Side-chain changes in a nanobody designed against a DUF3168 domain-containing protein

The target is a DUF3168 domain-containing protein, with the sequence: MIEPLVKARIGNLAGGRVFPGIAPAGTKPPYITYTRVSGSRDWTLAGPSGALMAAVQVNAWAATPKEAAEIMEAALALLSPAGDDFACTGADDVPAVDDELTTKLHGAALEFSFIR

The starting nanobody, numbered sequentially along its chain, is: QVQLVESGGGLVQAGGSLRLSCAASGRTASIRVAGWYRQAPGKQRELVAAIFSLGTTIYGDFVKGRFTISRGNAKNTVYLQMNSLSVEDTAVYYCAAGTKRPFSAGYYLEYYMDYWGQGTQVTVSS

Backbone model:
């Protein structure tokens, strides 16, 4: 399961308001949500070498764009190093998050690619 | 231009504490992130801790709650309080600061740091 591993790395950001999927109703900014991008709950085969992969979208929500970007930069710094849990192969911008900013929160989002 | 000067390194017994200081001078208003890296002989330089301009902090995995990064009242000084030190913490500790906006995702924080101090030695004896 990739979700607990992501939580273990970034769970202290945003005052600990880091949630898989959807944040609880009434959650005050800043907070982070993360969700696995399509496929099974488990790691999937990434190629003929037998490496396993998972992709996770991480969203930082804050009252200002600067704060959201800063939290995302901190998340990137924590998720990027290789460790005993996984290695990161990339993180790509997610354009769809910008359309959700009409809710008066500012979002920054990246889709992380992990291998193990 | 920004200049960074570390202090507070030295010899300490295992289980002990040290407080490192980093004084920034020059065009310091442009600093967006500041922090500490360390390098032991024969090892790659690694992130110890960083603090961003709005106060977000991050720590390297090996810190495990033992170290705390903080900023002085004038924001020109960054501190690293290091507790419960072990022999594995022996290294040269570098202050670093970033002033430029980051590129898009996929970069490491170290490449974002554009100013570096000369380093201060921390030696933990058994």
């Amino acid at each position: 399961m990739i979700e607990p591993l992501v939580k273990a790395r970034i769970g202290n950001l945003a005052g600990g308001r880091v949630f898989p999927g959807i944040a609880p109703a009434g959650t005050k900014p800043p907070y982070i949500t993360y969700t696995r991008v399509s496929g099974s709950r488990d790691w999937t085969l990434a190629g003929p070498s037998g490496a396993l992969m998972a992709a996770v979208q991480v969203n930082a929500w804050a009252a200002t764009p600067k704060e959201a970007a800063e939290i995302m930069e901190a998340a990137l710094a924590l998720l990027s190093p290789a460790g005993d849990d996984f290695a990161c192969t990339g993180a790509d911008d997610v354009p769809a998050v910008d359309d959700e900013l009409t809710t008066k929160l500012h979002g920054a989002a990246l889709e992380f690619s992990f291998i193990r | 231009q920004v200049q960074l000067v570390e202090s507070g390194g030295g010899l300490v017994q295992a289980g002990g504490s040290l407080r490192l200081s980093c004084a920034a001078s020059g065009r310091t208003a442009s600093i967006r992130v500041a922090g500490w890296y360390r390098q032991a002989p024969g090892k790659q330089r690694e992130l110890v801790a960083a603090i961003f301009s709005l106060g977000t902090t991050i720590y390297g995995d090996f810190v495990k709650g033992r170290f705390t990064i903080s900023r002085g009242n004038a924001k020109n000084t960054v501190y690293l309080q290091m507790n419960s030190l072990s022999v594995e913490d022996t290294a040269v500790y570098y202050c670093a600061a970033g002033t430029k906006r980051p590129f898009s995702a996929g970069y490491y924080l170290e490449y974002y740091m554009d100013y570096w101090g000369q380093g201060t030695q921390v030696t933990v004896s058994s």

All structures and changes in binding described here come from a computational model, and none has been measured.

Round 1 makes the mutation Ala34Met, which the model estimates improves binding. This CDR1 position has no lasting contact with the target as either alanine or methionine, so the contacts do not explain the gain. The variant becomes the working design.

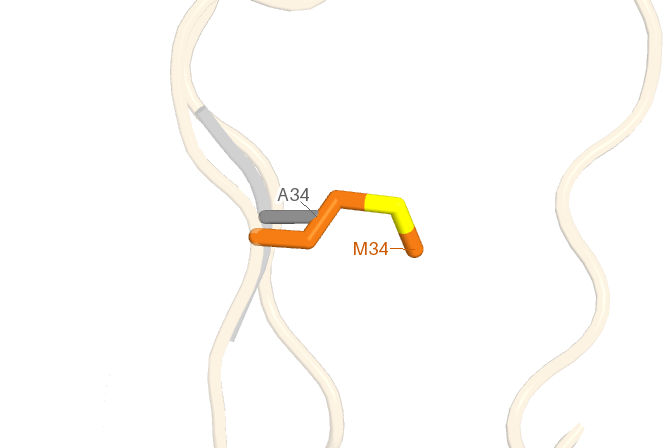
Ala34Met, with the old side chain gray and the new one orange; target residues, blue in close-ups, are too distant to appear here. Dashes in these pictures mark polar contacts in a single prediction; the text counts only contacts that most of the models share.

Round 2 tries Arg32Lys/Thr56Asn, which I would call a heavy loss for predicted binding. In the working design, Arg32 of CDR1 forms a salt bridge with target Glu73, while Thr56 of CDR2 lies against target Glu70 and hydrogen-bonds to it. The variant cannot be placed reliably on the target and is dropped. Charge and polarity are conserved, which suggests that shape matters at one or both positions.

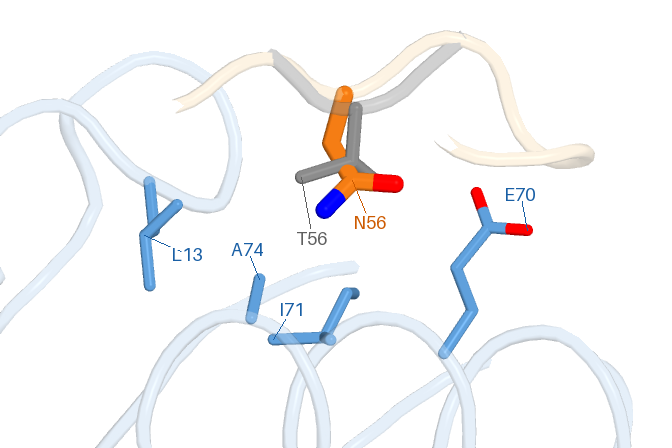
Thr56Asn, laid onto the earlier pose, with target Leu13, Glu70, Ile71 and Ala74.

In round 3, Thr56Val is predicted to disfavor complex formation strongly relative to the working design. No dependable binding pose emerges. Valine is nearly the same shape as threonine but has a methyl group in place of the hydroxyl, so the likely cause is the loss of the hydrogen bond to target Glu70. Thr56 stays.

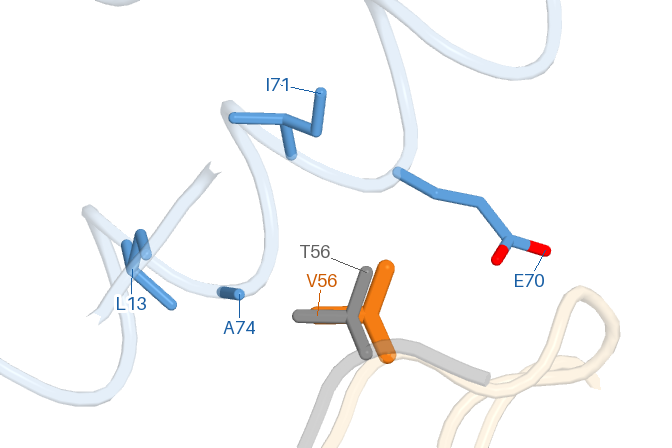
Thr56Val beside target Leu13, Glu70, Ile71 and Ala74.

Were the binder to take on Pro102Leu/Phe103Thr, as in round 4, the expected result would be a large improvement in binding. In CDR3, Pro102 rests only against target Glu73. Leu102 also reaches Leu76 and Ala77 on the same helix and makes a backbone hydrogen bond to Glu73. Leucine plausibly suits this site because it offers a longer nonpolar side chain and the backbone NH that proline lacks. Thr103 grazes target Leu76, whereas Phe103 has no consistent contact.

Elsewhere in the loop, Arg101 now meets target Glu73, Ser104 hydrogen-bonds to target Asp93, and Tyr107 settles against target Gly90. The round cannot divide the credit between the two mutations, and both enter the working design.

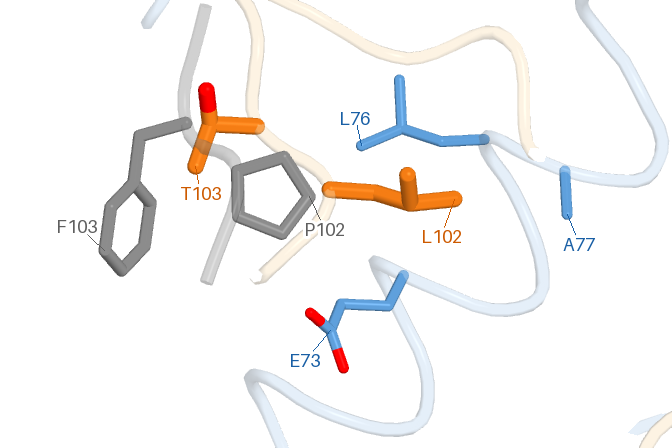
Pro102Leu/Phe103Thr with target Glu73, Leu76 and Ala77.

For round 5, the model estimates that Leu102Val greatly diminishes binding. The variant has no trustworthy pose. Valine is shorter and branches next to the backbone, so it may fail to span target Glu73, Leu76 and Ala77, or may distort the loop. Leu102 is retained.

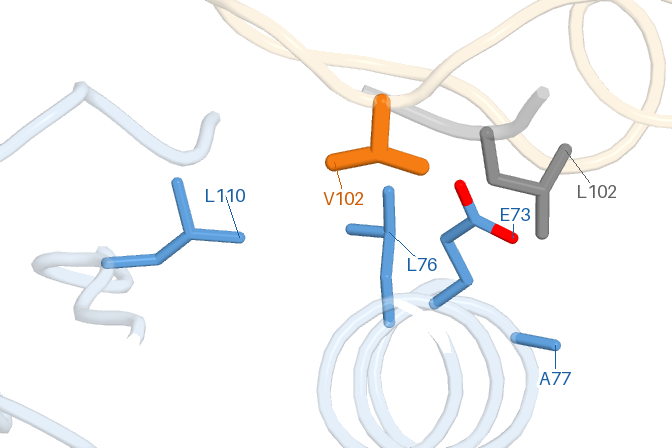
Leu102Val with target Glu73, Leu76, Ala77 and Leu110.

Round 6 brings Gly55His/Tyr108Leu, which I would count as a major setback for modelled binding. The backbone of Gly55 in CDR2 hydrogen-bonds to target Glu70, and Tyr108 in CDR3 leans on Pro81 in a target loop. With both replaced, the binder's placement is uncertain. A side chain at position 55 may strain the loop, or leucine may be a poor substitute for a flat ring against proline. Neither mutation is kept.

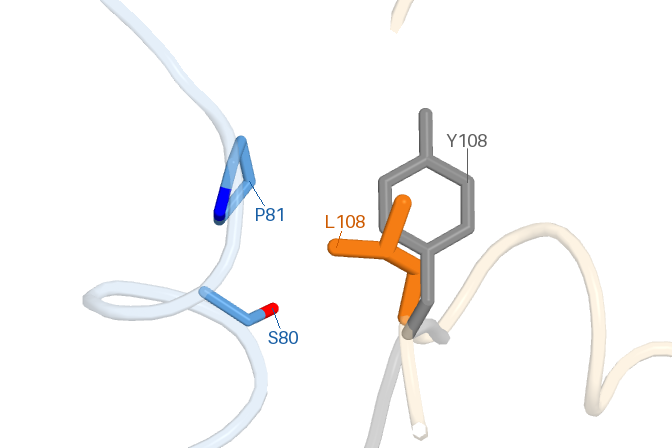
Tyr108Leu, laid onto the earlier pose, with target Ser80 and Pro81.

Relative to the working design, Ser53Gly in round 7 appears in the model to disfavor the complex sharply. Ser53 hydrogen-bonds to target Glu70 through both backbone and side chain. Glycine removes the hydroxyl and adds flexibility, either of which could explain why no convincing pose remains. Ser53 stays.

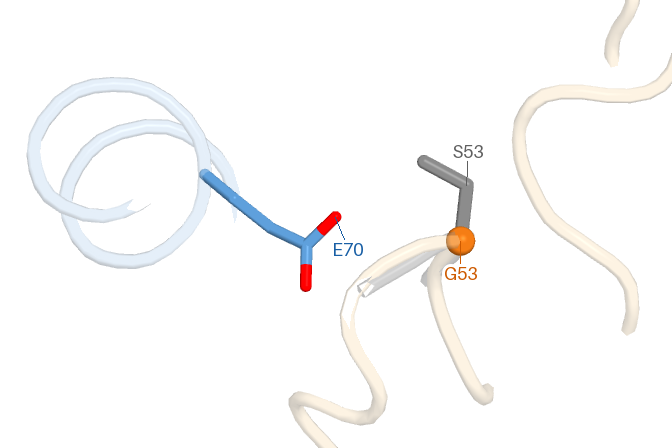
Ser53Gly, laid onto the earlier pose, with target Glu70.

If the binder adopted Gly55Val/Tyr107Leu, the pair in round 8, the predicted result would be a severe loss of binding. Tyr107 lies across target Leu76, Ser80 and Gly90, bridging helix and strand, with a backbone hydrogen bond to Ser80. Leucine may be too small for that span, and valine may disturb the backbone bond from position 55 to target Glu70. The variant has no reliable pose, the two effects cannot be separated, and it is set aside.

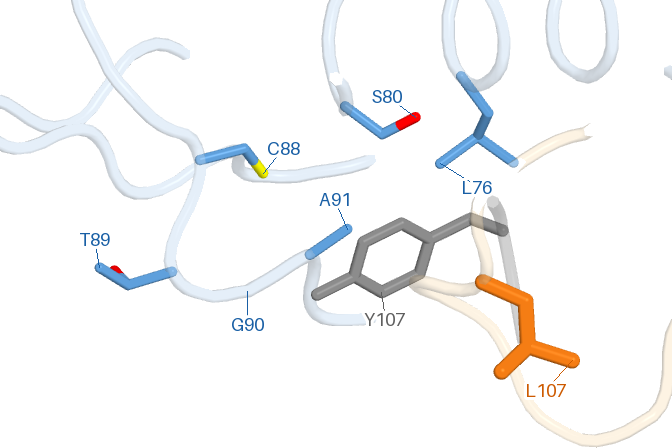
Tyr107Leu, laid onto the earlier pose, with target Leu76, Ser80 and Cys88 through Ala91.

In round 9, the model estimates that Ser53Ala/Arg101Lys weakens binding greatly. Alanine cannot supply the serine hydroxyl's bond to target Glu70, and lysine lacks the broad guanidinium group of the arginine that lies against target Glu73. No clear pose is found. Loss of the hydroxyl would agree with round 7, although the lysine may contribute. The working design is unchanged.

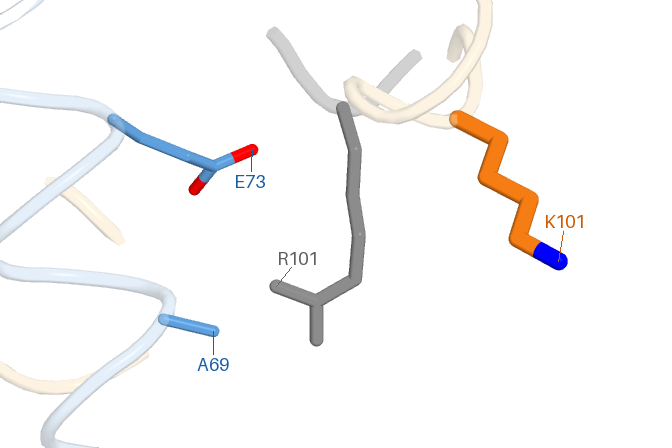
Arg101Lys, laid onto the earlier pose, with target Ala69 and Glu73.

Round 10 tests Arg101Asn/Leu102His, and I would call it a large step backward in predicted binding. The binder shifts on the target. Both original residues engage target Glu73, but Asn101 finds no stable partner, and His102 instead touches target Ala55 and hydrogen-bonds to target Ser113. The bond from Ser104 to target Asp93 also disappears. Polar histidine may fit the leucine's largely nonpolar site poorly, though the pair leaves this unproven. Both mutations are discarded.

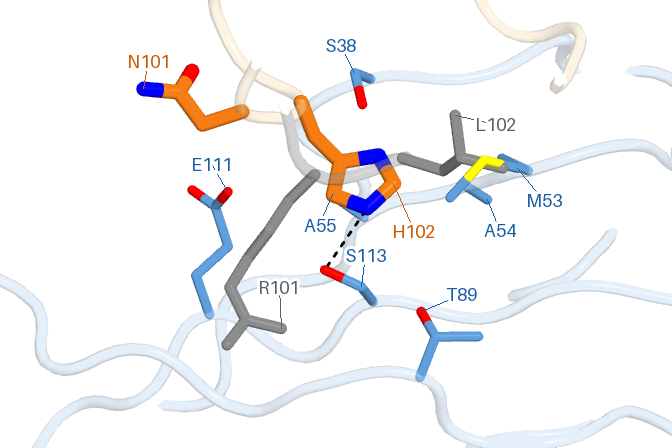
Arg101Asn/Leu102His, with the earlier binder laid onto the variant's pose, near target residues including Ala55, Thr89 and Ser113.

In round 11, Leu102Ser is computed to disfavor complex formation compared with the working design. Serine only brushes target Leu76, and the contacts that binder Arg101, Ser104 and Tyr107 gained in round 4 are lost. This suggests that leucine both covers the helix and positions the rest of CDR3, and it is kept. The contacts do not explain why serine costs less than valine.

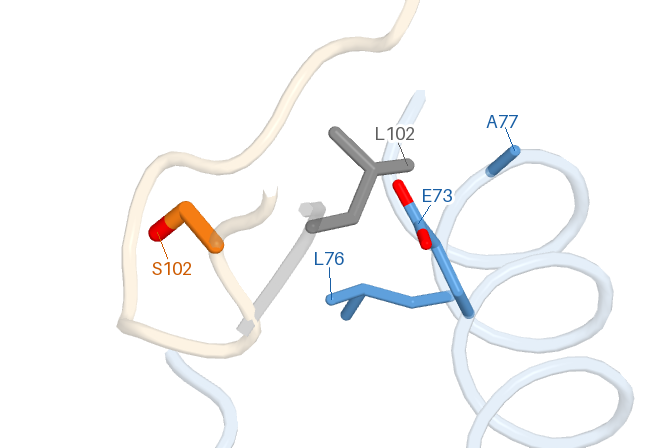
Leu102Ser with target Glu73, Leu76 and Ala77.

Were the binder to carry Leu54Phe/Ser104Thr, from round 12, binding would be expected to fall steeply. Leu54 fits against target Lys66, Glu67 and Glu70, with a backbone hydrogen bond to Glu70. Ser104 sits against Ala91 and Asp92 on a target strand and bonds to Asp93. Both replacements add bulk, so crowding at either site might account for the lack of a credible pose. Neither is carried forward.

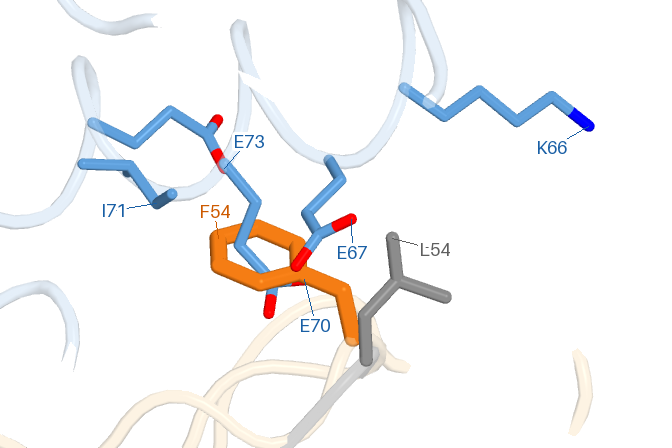
Leu54Phe, laid onto the earlier pose, with target Lys66, Glu67, Glu70, Ile71 and Glu73.

For round 13, the model estimates that Gly55Asn/Tyr108Gly greatly reduces binding. Glycine at 108 removes the ring that meets target Pro81, and asparagine at 55 may alter the backbone that bonds to target Glu70. The variant cannot be positioned with confidence and is dropped. Each replacement of Gly55 has come with a tyrosine mutation, so the need for glycine remains an inference.

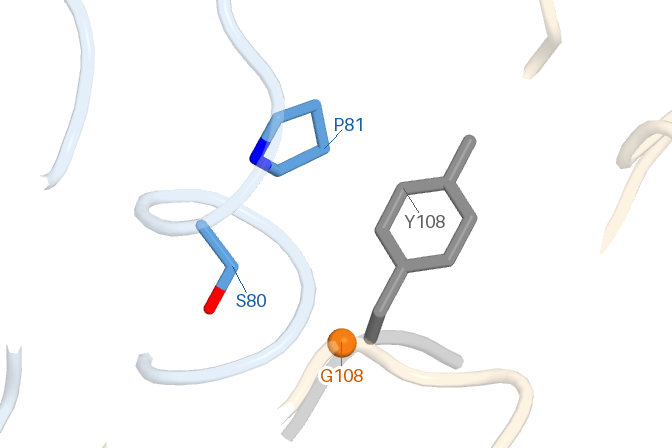
Tyr108Gly with target Ser80 and Pro81.

Round 14 introduces Phe52Met, which I would rate a serious loss for computed binding. Phe52 in CDR2 covers Glu70, Glu73 and Ala74 on the target helix, whereas the methionine variant has no settled pose. Both residues are hydrophobic, so the broad, rigid ring is probably what matters. Phe52 remains.

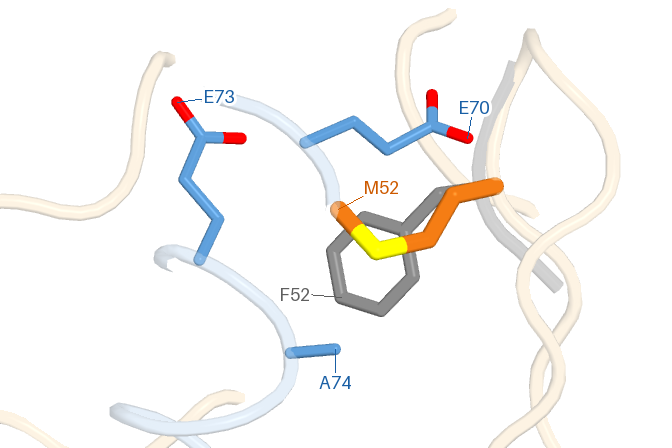
Phe52Met with target Glu70, Glu73 and Ala74.

Relative to the working design, Thr56Ser/Ser104Phe in round 15 is predicted to disfavor the complex strongly. Where Thr56 packs against target Glu70 and hydrogen-bonds to it, Ser56 merely skims Glu70, Ile71 and Ala74. Threonine's methyl group may therefore help hold its hydroxyl in place. Phe104 spreads over target Leu76 and Cys88 through Ala91 but gives up the bond to Asp93. Binder Arg101 also leaves target Glu73, and Tyr107 leaves target Gly90. The new packing apparently cannot offset these losses, and the pair is rejected.

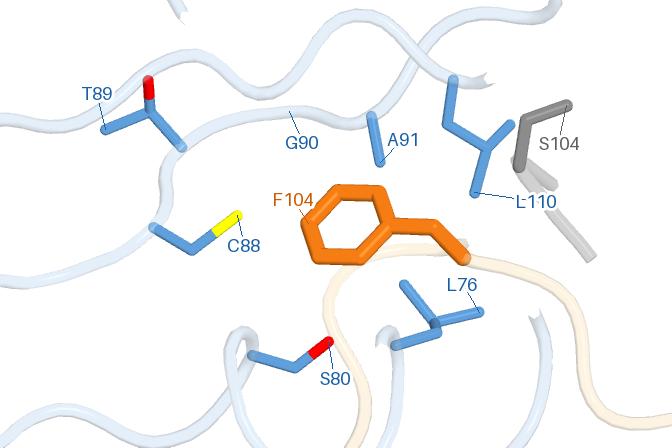
Ser104Phe with target Leu76, Ser80, Cys88 through Ala91, and Leu110.

If the binder took on Leu102Ile/Leu109Phe, as in round 16, the modelled result would be a loss of binding. Phe109 rests on target Ala77, as Leu109 does. Ile102 still meets target Glu73 and Leu76 but loses Ala77 and the backbone bond to Glu73. Binder Gly55 and Thr56 lose their backbone bonds to target Glu70, and Arg101 parts from target Glu73. Branching next to the backbone may be unfavorable at 102, as with valine, but Phe109 could share the blame. Neither mutation is kept.

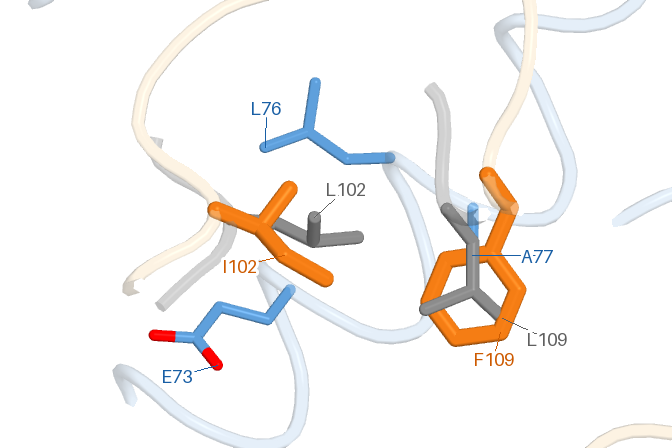
Leu102Ile/Leu109Phe with target Glu73, Leu76 and Ala77.

The best design of the series carries Ala34Met/Pro102Leu/Phe103Thr. It is predicted to bind far better than the starting nanobody, and its interface is modelled with confidence.

Its sequence is: QVQLVESGGGLVQAGGSLRLSCAASGRTASIRVMGWYRQAPGKQRELVAAIFSLGTTIYGDFVKGRFTISRGNAKNTVYLQMNSLSVEDTAVYYCAAGTKRLTSAGYYLEYYMDYWGQGTQVTVSS

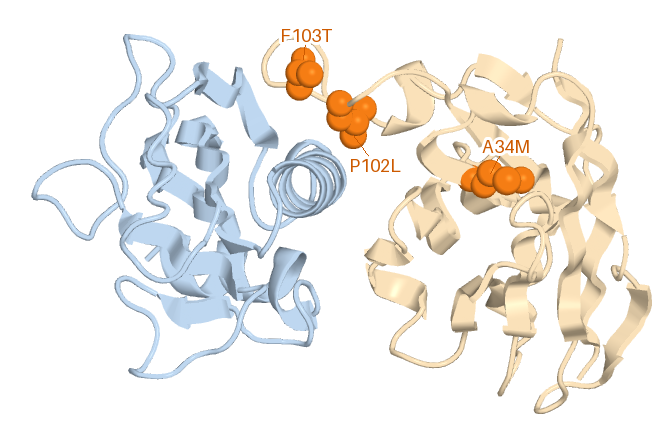
The whole final complex, with the target pale blue, the binder pale orange, and the side chains of Met34, Leu102 and Thr103 as orange spheres.

The predictions favor a binder that holds the target helix around Glu70 and Glu73 with both CDR2 and CDR3. In CDR2, this means an aromatic ring at 52, serine at 53 and threonine at 56, whose hydroxyls join the loop backbone in bonding to target Glu70. Binder Leu54 and Ile58 supply nonpolar packing alongside. In CDR3, the predictions favor leucine at 102, against target Glu73, Leu76 and Ala77. They also favor methionine at binder position 34, without a direct contact.

Binder Leu54, Gly55, Arg101, Ser104, Tyr107, Tyr108 and Leu109 are varied only in pairs, so the case for each is less certain. Still, the best model has a small hydroxyl side chain at 104 facing target Asp93, and tyrosine rings around target Ser80 and Pro81. The changes to avoid are those that remove hydroxyls near target Glu70, shorten or rebranch binder Leu102, or add bulk at the binder's small interface positions. Even conservative substitutions can carry a large predicted cost on this surface.